The target, a thioredoxin family protein from Isosphaeraceae: MTNPRPIPGWTPSTPEISGASIHDLAQRHPALAVHFWAPWNGHDPTMDRNIQPIRERFAGRVHFVSCNIDLAANDELARRCRIRNVPTLVVLVDGDPREPIVGCRGPDTLAAAIEVRLVSSESKRWRPFGTR

The starting binder, a nanobody numbered sequentially along its chain: QVQLVESGGGSVQAGGSLRLSCAASGVTSRINVMGWFRQAPGKQREFVAAINIGLGLIYYADSVKGRFTITRDNAKNTMYLQMDSLKPEDTAVYYCNAKLLISDTSQEDYWGQGTQVTVSS

Folding the sequences together gives this model.
């Protein structure tokens, strides 16, 4: 009875992916939204709950997946996406990561942030996302 | 195979400080995450703090944020938990945890033996 029990882990409701598979996934899905999460982060479950109502809104346009940053196989993808905190959602358009959406956001705010990332960055250069 | 040895536990009055250490030995190059958990009598073990080594990310439970600081000495394969402003509610056995990569998509947990922290009012 001296060994501590494993702590039950929460996992996201969207499909888990590996950074090694991102190239193939991006060929099948022109727009991806990747929820970067960690098993011990108490804010990732809230982010997952906020993602659920918007998955239907983006059906056919954006494919939602999850990526566990505590697995070293995902380090290259996490660095390429400039992950510094979790939860973070990153939209990849044709495999190119857009500016990270950092932190928990309510569903409507999150959906608006995704829409901004779906447009070309050149069409938005004079009006950065944060100037609303 | 990894061995984890905690030290630094003890008794302190409320408001005091303690510093825990967790020394890792063995196949330490496969450790990807190190962390601290605690278990009070009659309660489930709960997360306290962790370091993702590859990305340099640090996580804290809300109950300890601002009072506890986790650090790691890369050269010594040793993780520390500085515990300041201790409260009686922090009384628990503190466990070091390491997550070792088994494959690209799986990992295995290793645990230390635990060290007792007692905070009296």

The site centers on the target's Ile69 to Arg79, running from loop into helix, together with loop residues Trp40, Arg84 and Val86. The binder's three CDR loops meet this surface, while its framework residues Phe37 and Phe47 rest against the target's Trp40. All structures and binding effects here are computed predictions, not measurements. Each mutant is compared with the template, the best design up to that point.

## Position 101

The binder is modified in CDR3 by leucine 101 to methionine, and its predicted affinity rises. Leucine touches the target's Leu71 and Ala72, methionine only Ala72. The contacts do not explain the gain, though an unbranched chain may settle more easily. This mutant becomes the template.

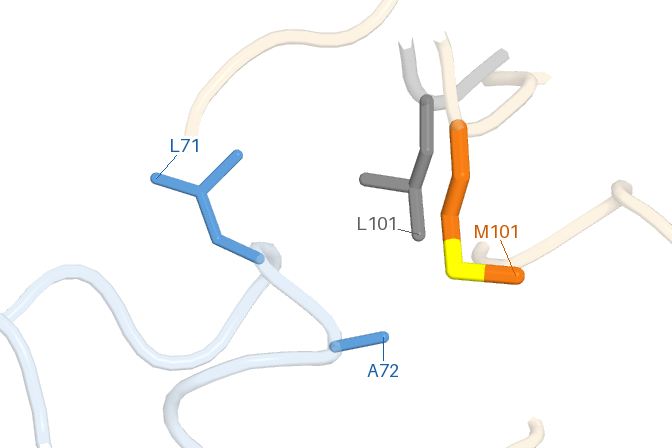
Leucine 101 to methionine beside target Leu71 and Ala72, with the old side chain gray, the new orange and target residues blue. These views use one predicted model apiece and draw its polar contacts as dashes; the description keeps to bonds found in a majority of the models.

## Position 99

Carrying lysine 99 to glutamate in CDR3, the binder is predicted to bind far less readily. Lysine lies against the target's Trp40, whereas the mutant has no reliable docking arrangement. Reversing the charge near the target's Asp70 may be costly in this template.

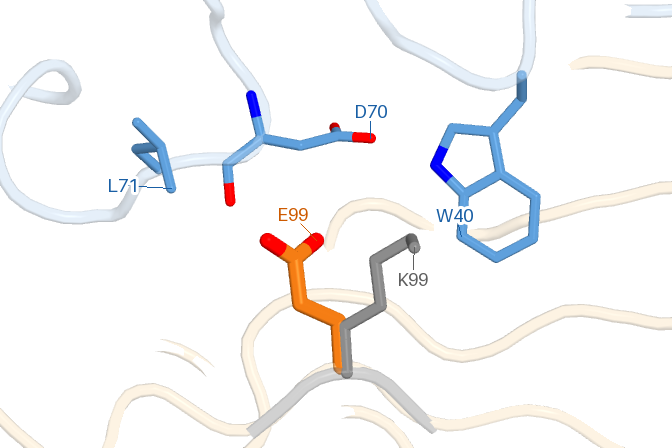
Lysine 99 to glutamate, overlaid on the earlier pose, with target Trp40, Asp70 and Leu71.

## Positions 55 and 99

The computed verdict on leucine 55 to aspartate with lysine 99 to alanine is greatly reduced binding. The binder's Leu55, in CDR2, nestles among the target's Ile69, Asp75, Ala78 and Arg79. Aspartate would bring negative charge beside Asp75, and alanine would shorten the reach toward Trp40. No convincing complex emerges, and either mutation could be responsible.

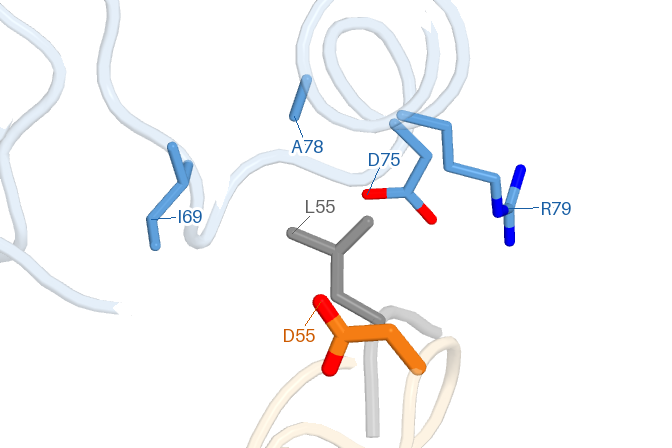
Leucine 55 to aspartate, overlaid on the earlier pose, with target Ile69, Asp75, Ala78 and Arg79.

## Position 55

Relative to the template, leucine 55 to glycine greatly weakens the predicted association, leaving the pose uncertain. Glycine offers no side chain to the target's helix and loosens the backbone, which suggests that leucine's nonpolar packing helps anchor CDR2.

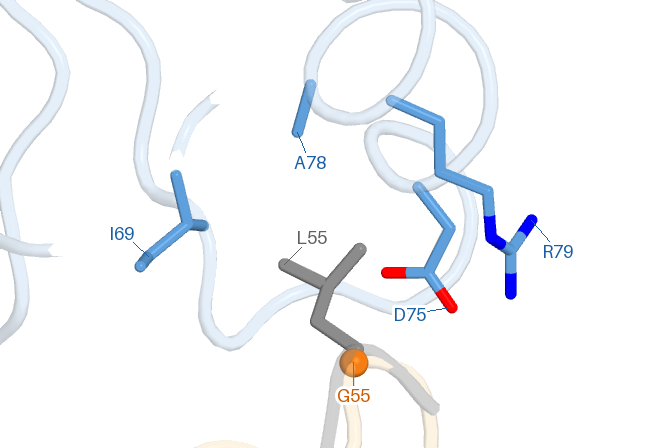
Leucine 55 to glycine, overlaid on the earlier pose, with target Ile69, Asp75, Ala78 and Arg79.

## Position 32

With asparagine 32 to glycine in CDR1, predicted affinity falls. Asparagine hydrogen-bonds to the backbone of the target's Asp70 and touches Ala72. Glycine keeps no lasting contact, and the missing bond probably contributes to the loss.

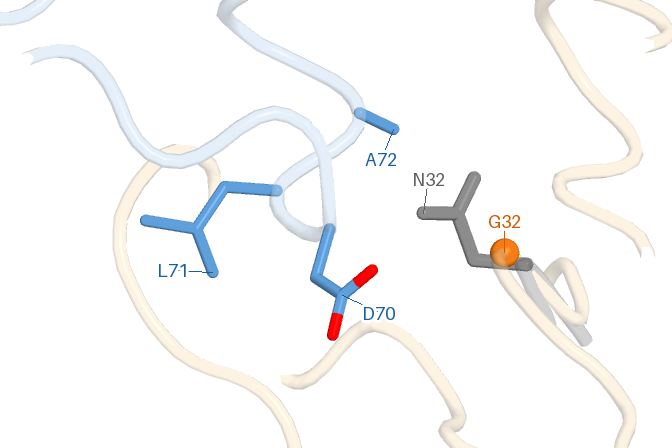
Asparagine 32 to glycine, with target Asp70, Leu71 and Ala72.

## Positions 104 and 106

Bearing aspartate 104 to threonine and serine 106 to asparagine in CDR3, the binder is expected to bind less readily. Threonine rests on the target's Ala73 as aspartate does, and asparagine grazes its Leu71, where serine has no steady contact. These small differences do not account for the decline.

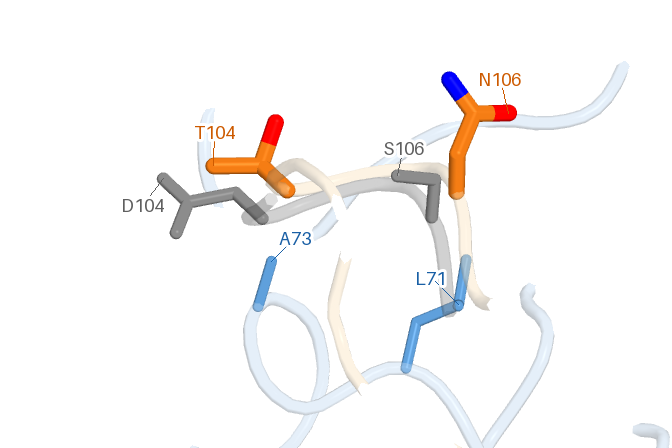
Aspartate 104 to threonine and serine 106 to asparagine, with target Leu71 and Ala73.

## Positions 55 and 57

For leucine 55 to glutamine with leucine 57 to tryptophan, the predicted verdict is sharply reduced binding, without a dependable pose. One mutation puts a polar amide against the target's helix, and the other puts a bulky ring where leucine meets the target's Arg84. Their effects cannot be separated.

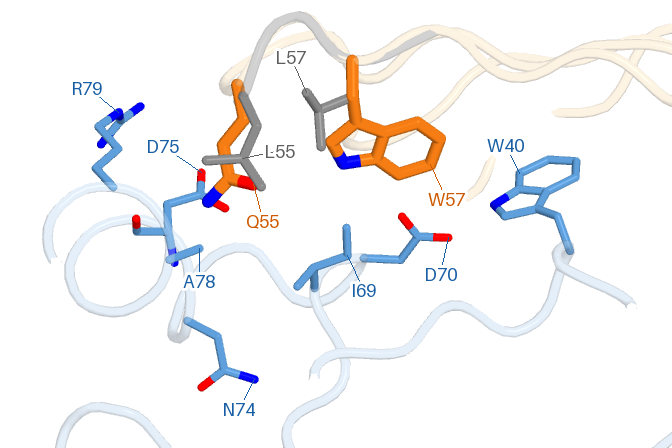
Leucine 55 to glutamine and leucine 57 to tryptophan, overlaid on the earlier pose, with target residues including Ile69, Asp75, Ala78 and Arg79.

## Position 32

Against the template, asparagine 32 to tyrosine weakens the modelled association. The ring spreads over the target's Asp70, Leu71, Ala72 and Asp75 and hydrogen-bonds to Asp75, while the binder's Asp104 gains a backbone bond to the target's Ala72. Yet asparagine's bond to the Asp70 backbone is gone, and broader contact apparently cannot replace it.

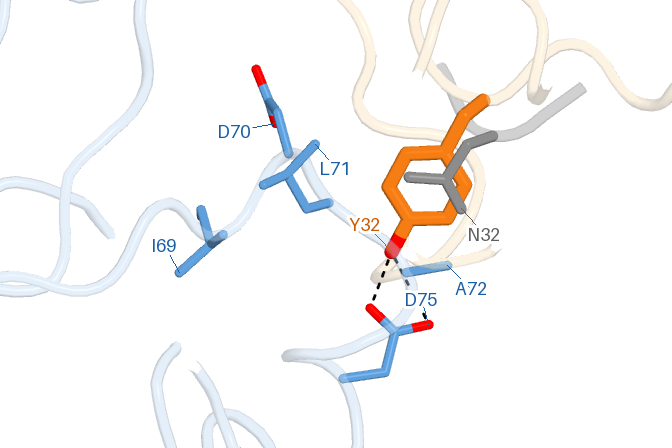
Asparagine 32 to tyrosine, with target Ile69, Asp70, Leu71, Ala72 and Asp75.

## Positions 50 and 59

CDR2 is modified by alanine 50 to serine and tyrosine 59 to tryptophan, and predicted affinity falls steeply. Both original residues touch the target's Trp40, and tyrosine also reaches Val86. The mutant finds no trustworthy pose; added polarity, added bulk or both may disturb this nonpolar cluster.

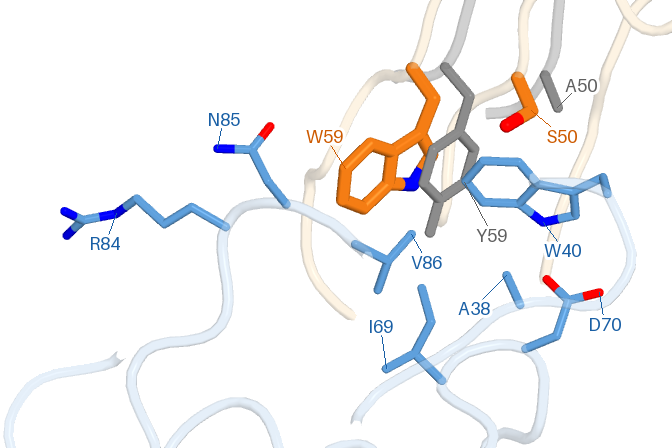
Alanine 50 to serine and tyrosine 59 to tryptophan, with target residues including Trp40 and Val86.

## Position 50

Given alanine 50 to phenylalanine, the binder is predicted to bind much less readily and cannot be placed with confidence. Alanine's methyl group already touches the target's Trp40, so a whole ring probably has no room.

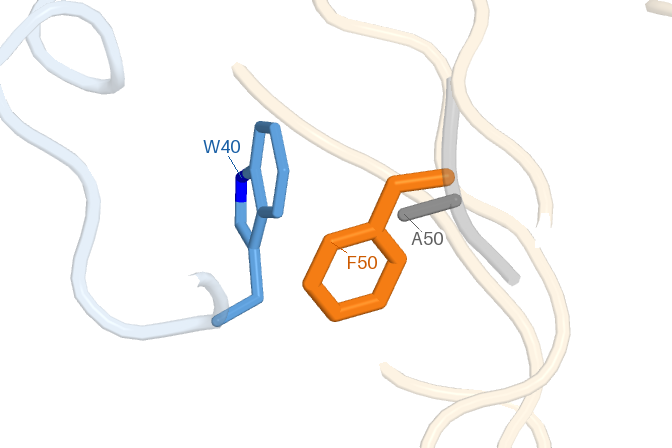
Alanine 50 to phenylalanine, with target Trp40.

## Position 59

The computed verdict on tyrosine 59 to phenylalanine is improved binding. Tyrosine contacts the target's Trp40 and Val86; phenylalanine packs against Trp40, Ile69 and Asn85. Shedding the hydroxyl may let the ring sit better in these largely nonpolar surroundings. The binder's Lys99 now touches the target's Asp70, while its Leu55 loses the target's Ile69. The mutation joins the template.

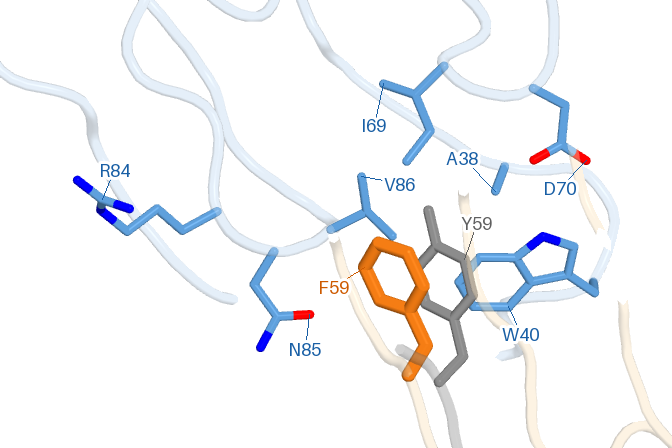
Tyrosine 59 to phenylalanine, with target residues including Trp40, Ile69, Asn85 and Val86.

## Position 99

Relative to the new template, lysine 99 to glutamate greatly weakens the predicted association, again with no reliable pose. Lysine here lies against the target's Asp70, so the mutation plausibly trades attraction for repulsion with nothing to offset it.

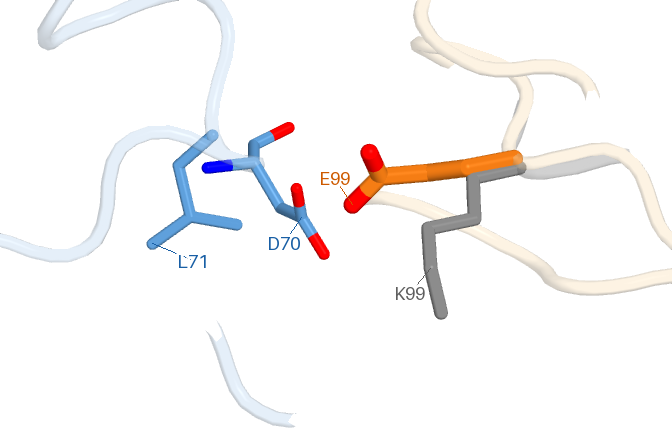
Lysine 99 to glutamate, overlaid on the earlier pose, with target Asp70 and Leu71.

## Positions 32 and 107

Through asparagine 32 to arginine and glutamine 107 to valine, predicted affinity rises. Arginine keeps the bond to the target's Asp70 backbone and the contact with Ala72, and adds a salt bridge to Asp75. Valine, in CDR3, gives up glutamine's bond to that same backbone but stays on the target's Leu71, a suitably nonpolar partner. At the target's Ala72, the binder's Asp104 gains a backbone bond and its Met101 loses contact. The salt bridge is an appealing explanation, but neither mutation is isolated. Both are carried forward.

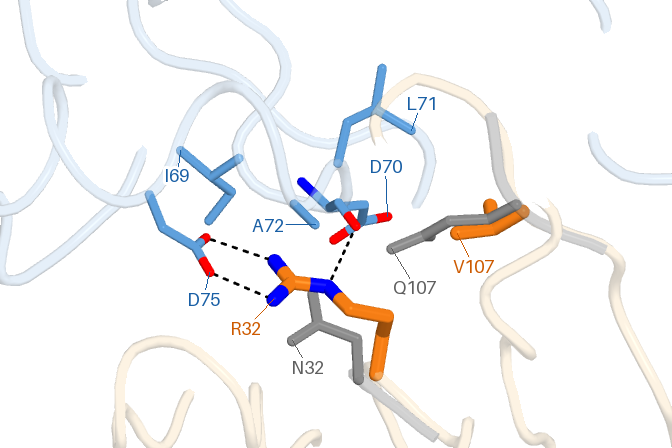
Asparagine 32 to arginine and glutamine 107 to valine, with target Asp70, Leu71, Ala72 and Asp75 among those drawn.

## Positions 32 and 55

Carrying arginine 32 to glutamine and leucine 55 to phenylalanine, the binder is expected to bind far less readily. Glutamine replaces the salt bridge to the target's Asp75 with a neutral hydrogen bond and loses the Asp70 backbone bond. Phenylalanine adds the target's Ile69 and Arg79 to leucine's contacts with Asp75 and Ala78. Weaker polar anchoring, an oversized ring or both could be at fault.

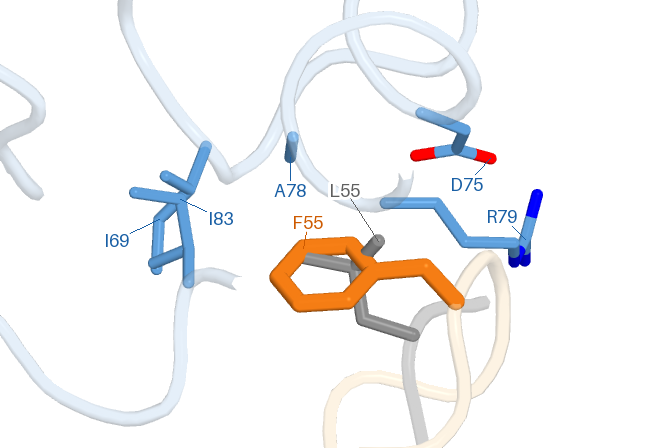
Leucine 55 to phenylalanine, with target Ile69, Asp75, Ala78, Arg79 and Ile83.

## Position 54

The predicted verdict on glycine 54 to tyrosine in CDR2 is reduced binding. The backbone bond to the target's Arg79 survives. Elsewhere the binder's Val33 leaves the target's Asp70, and framework residues Arg45 and Tyr95 reach the target's Pro4. The cause is unclear, though the loop may need glycine's conformational freedom.

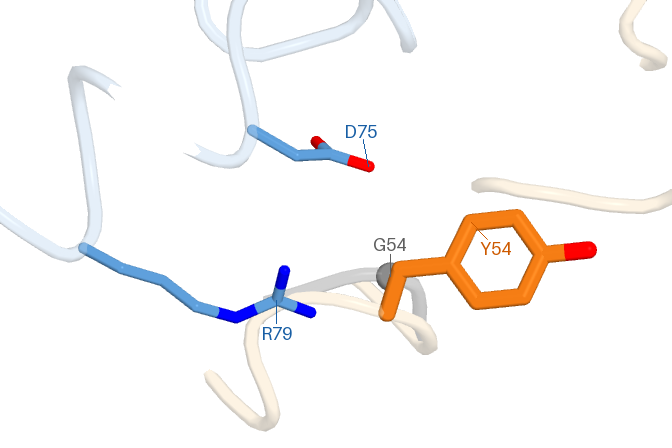
Glycine 54 to tyrosine, with target Asp75 and Arg79.

## Positions 57 and 106

Compared with the template, leucine 57 to isoleucine with serine 106 to glutamate weakens the modelled association. Isoleucine retains the target's Arg84 and adds Ile83, while glutamate, like serine here, only brushes its Leu71. The contacts offer no clear explanation.

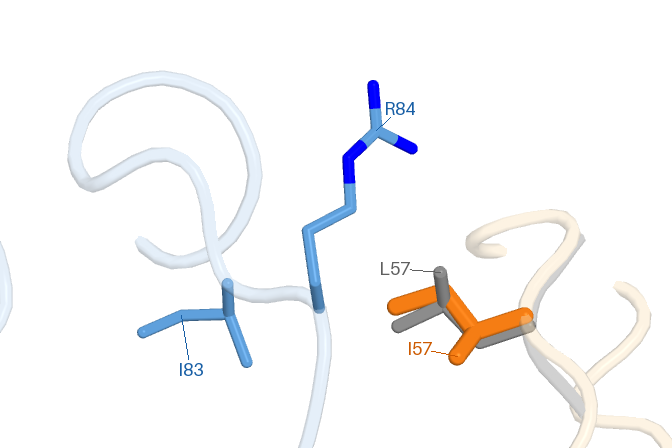
Leucine 57 to isoleucine, with target Ile83 and Arg84.

## Position 106

With serine 106 to glutamate alone, predicted affinity holds about steady, and the template is retained. Either side chain merely skims the target's Leu71. This points to isoleucine 57 as the likely cause of the preceding loss, perhaps because branching near the backbone fits poorly.

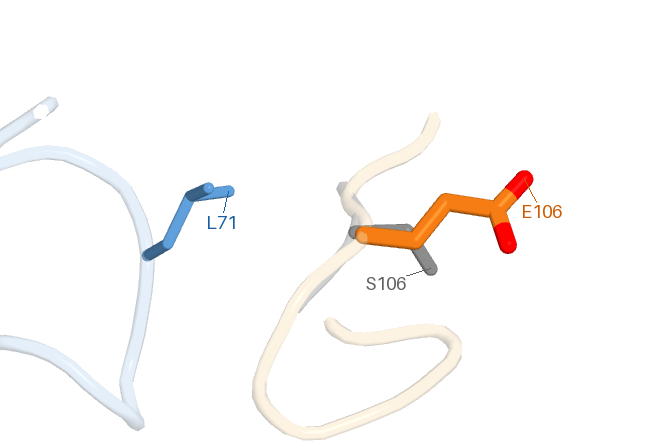
Serine 106 to glutamate, with target Leu71.

## Positions 99 and 109

Bearing lysine 99 to glutamate and aspartate 109 to glutamate in CDR3, the binder is predicted to bind more readily. Aspartate 109 touches the target's Ile7, whereas the longer glutamate forms a salt bridge with its Arg5. The framework also engages this N-terminal stretch: the binder's Phe37 packs against the target's Arg5, its Arg45 pairs backbones with that residue, and its Gln44 meets the target's Pro4. The binder's Phe59 loses contact with the target's Val86, and its Asp62 loses a hydrogen bond to the target's His43.

The binder's Glu99 still sits near the like charge of the target's Asp70. Since that mutation alone fares badly in earlier templates, the new contacts may outweigh a persisting repulsion, although glutamate 109 is never tested alone. Both mutations are kept.

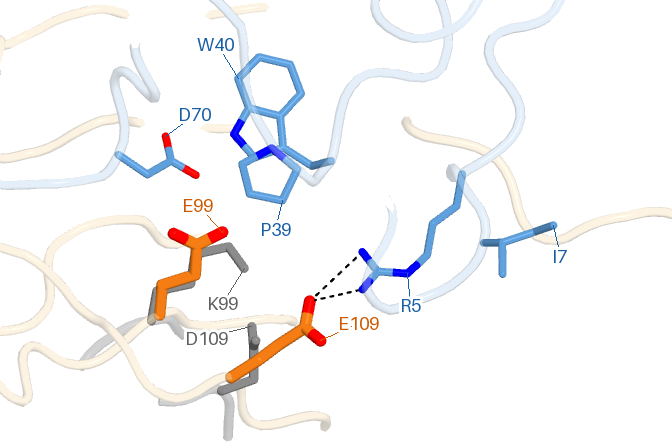
Lysine 99 to glutamate and aspartate 109 to glutamate, with target Arg5, Ile7, Pro39, Trp40 and Asp70.

## What the target asks of a binder

The last mutant is the best overall, with a confidently modelled interface and far better predicted binding than the start: QVQLVESGGGSVQAGGSLRLSCAASGVTSRIRVMGWFRQAPGKQREFVAAINIGLGLIFYADSVKGRFTITRDNAKNTMYLQMDSLKPEDTAVYYCNAELMISDTSVEEYWGQGTQVTVSS

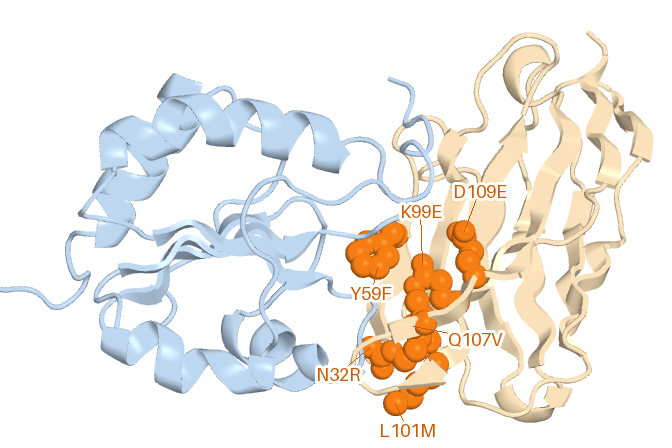
The final complex, target pale blue and binder pale orange, with side chains that differ from the start as orange spheres.

Around the target's Trp40, the predictions favor a close nonpolar fit: small alanine at binder position 50 and phenylalanine at 59, alongside the untested framework residues Phe37 and Phe47. From the target's Asp75 to Arg84, they favor glycine at binder position 54 and leucines at 55 and 57. Binder position 32 does best with a donor that reaches the target's Asp70 backbone, notably arginine, which also pairs with Asp75. Nonpolar Met101 and Val107 on the binder suit the target's Ala72 and Leu71, and binder Glu109 complements target Arg5, though Val107, Arg32 and Glu109 are each supported only as part of a pair. Binder position 106 tolerates glutamate.

The predictions discourage large rings at binder positions 32, 50 and 54, removal of the side chain at 32 or 55, and glutamate at 99 without compensating contacts. Touching more of the target does not by itself improve predicted binding.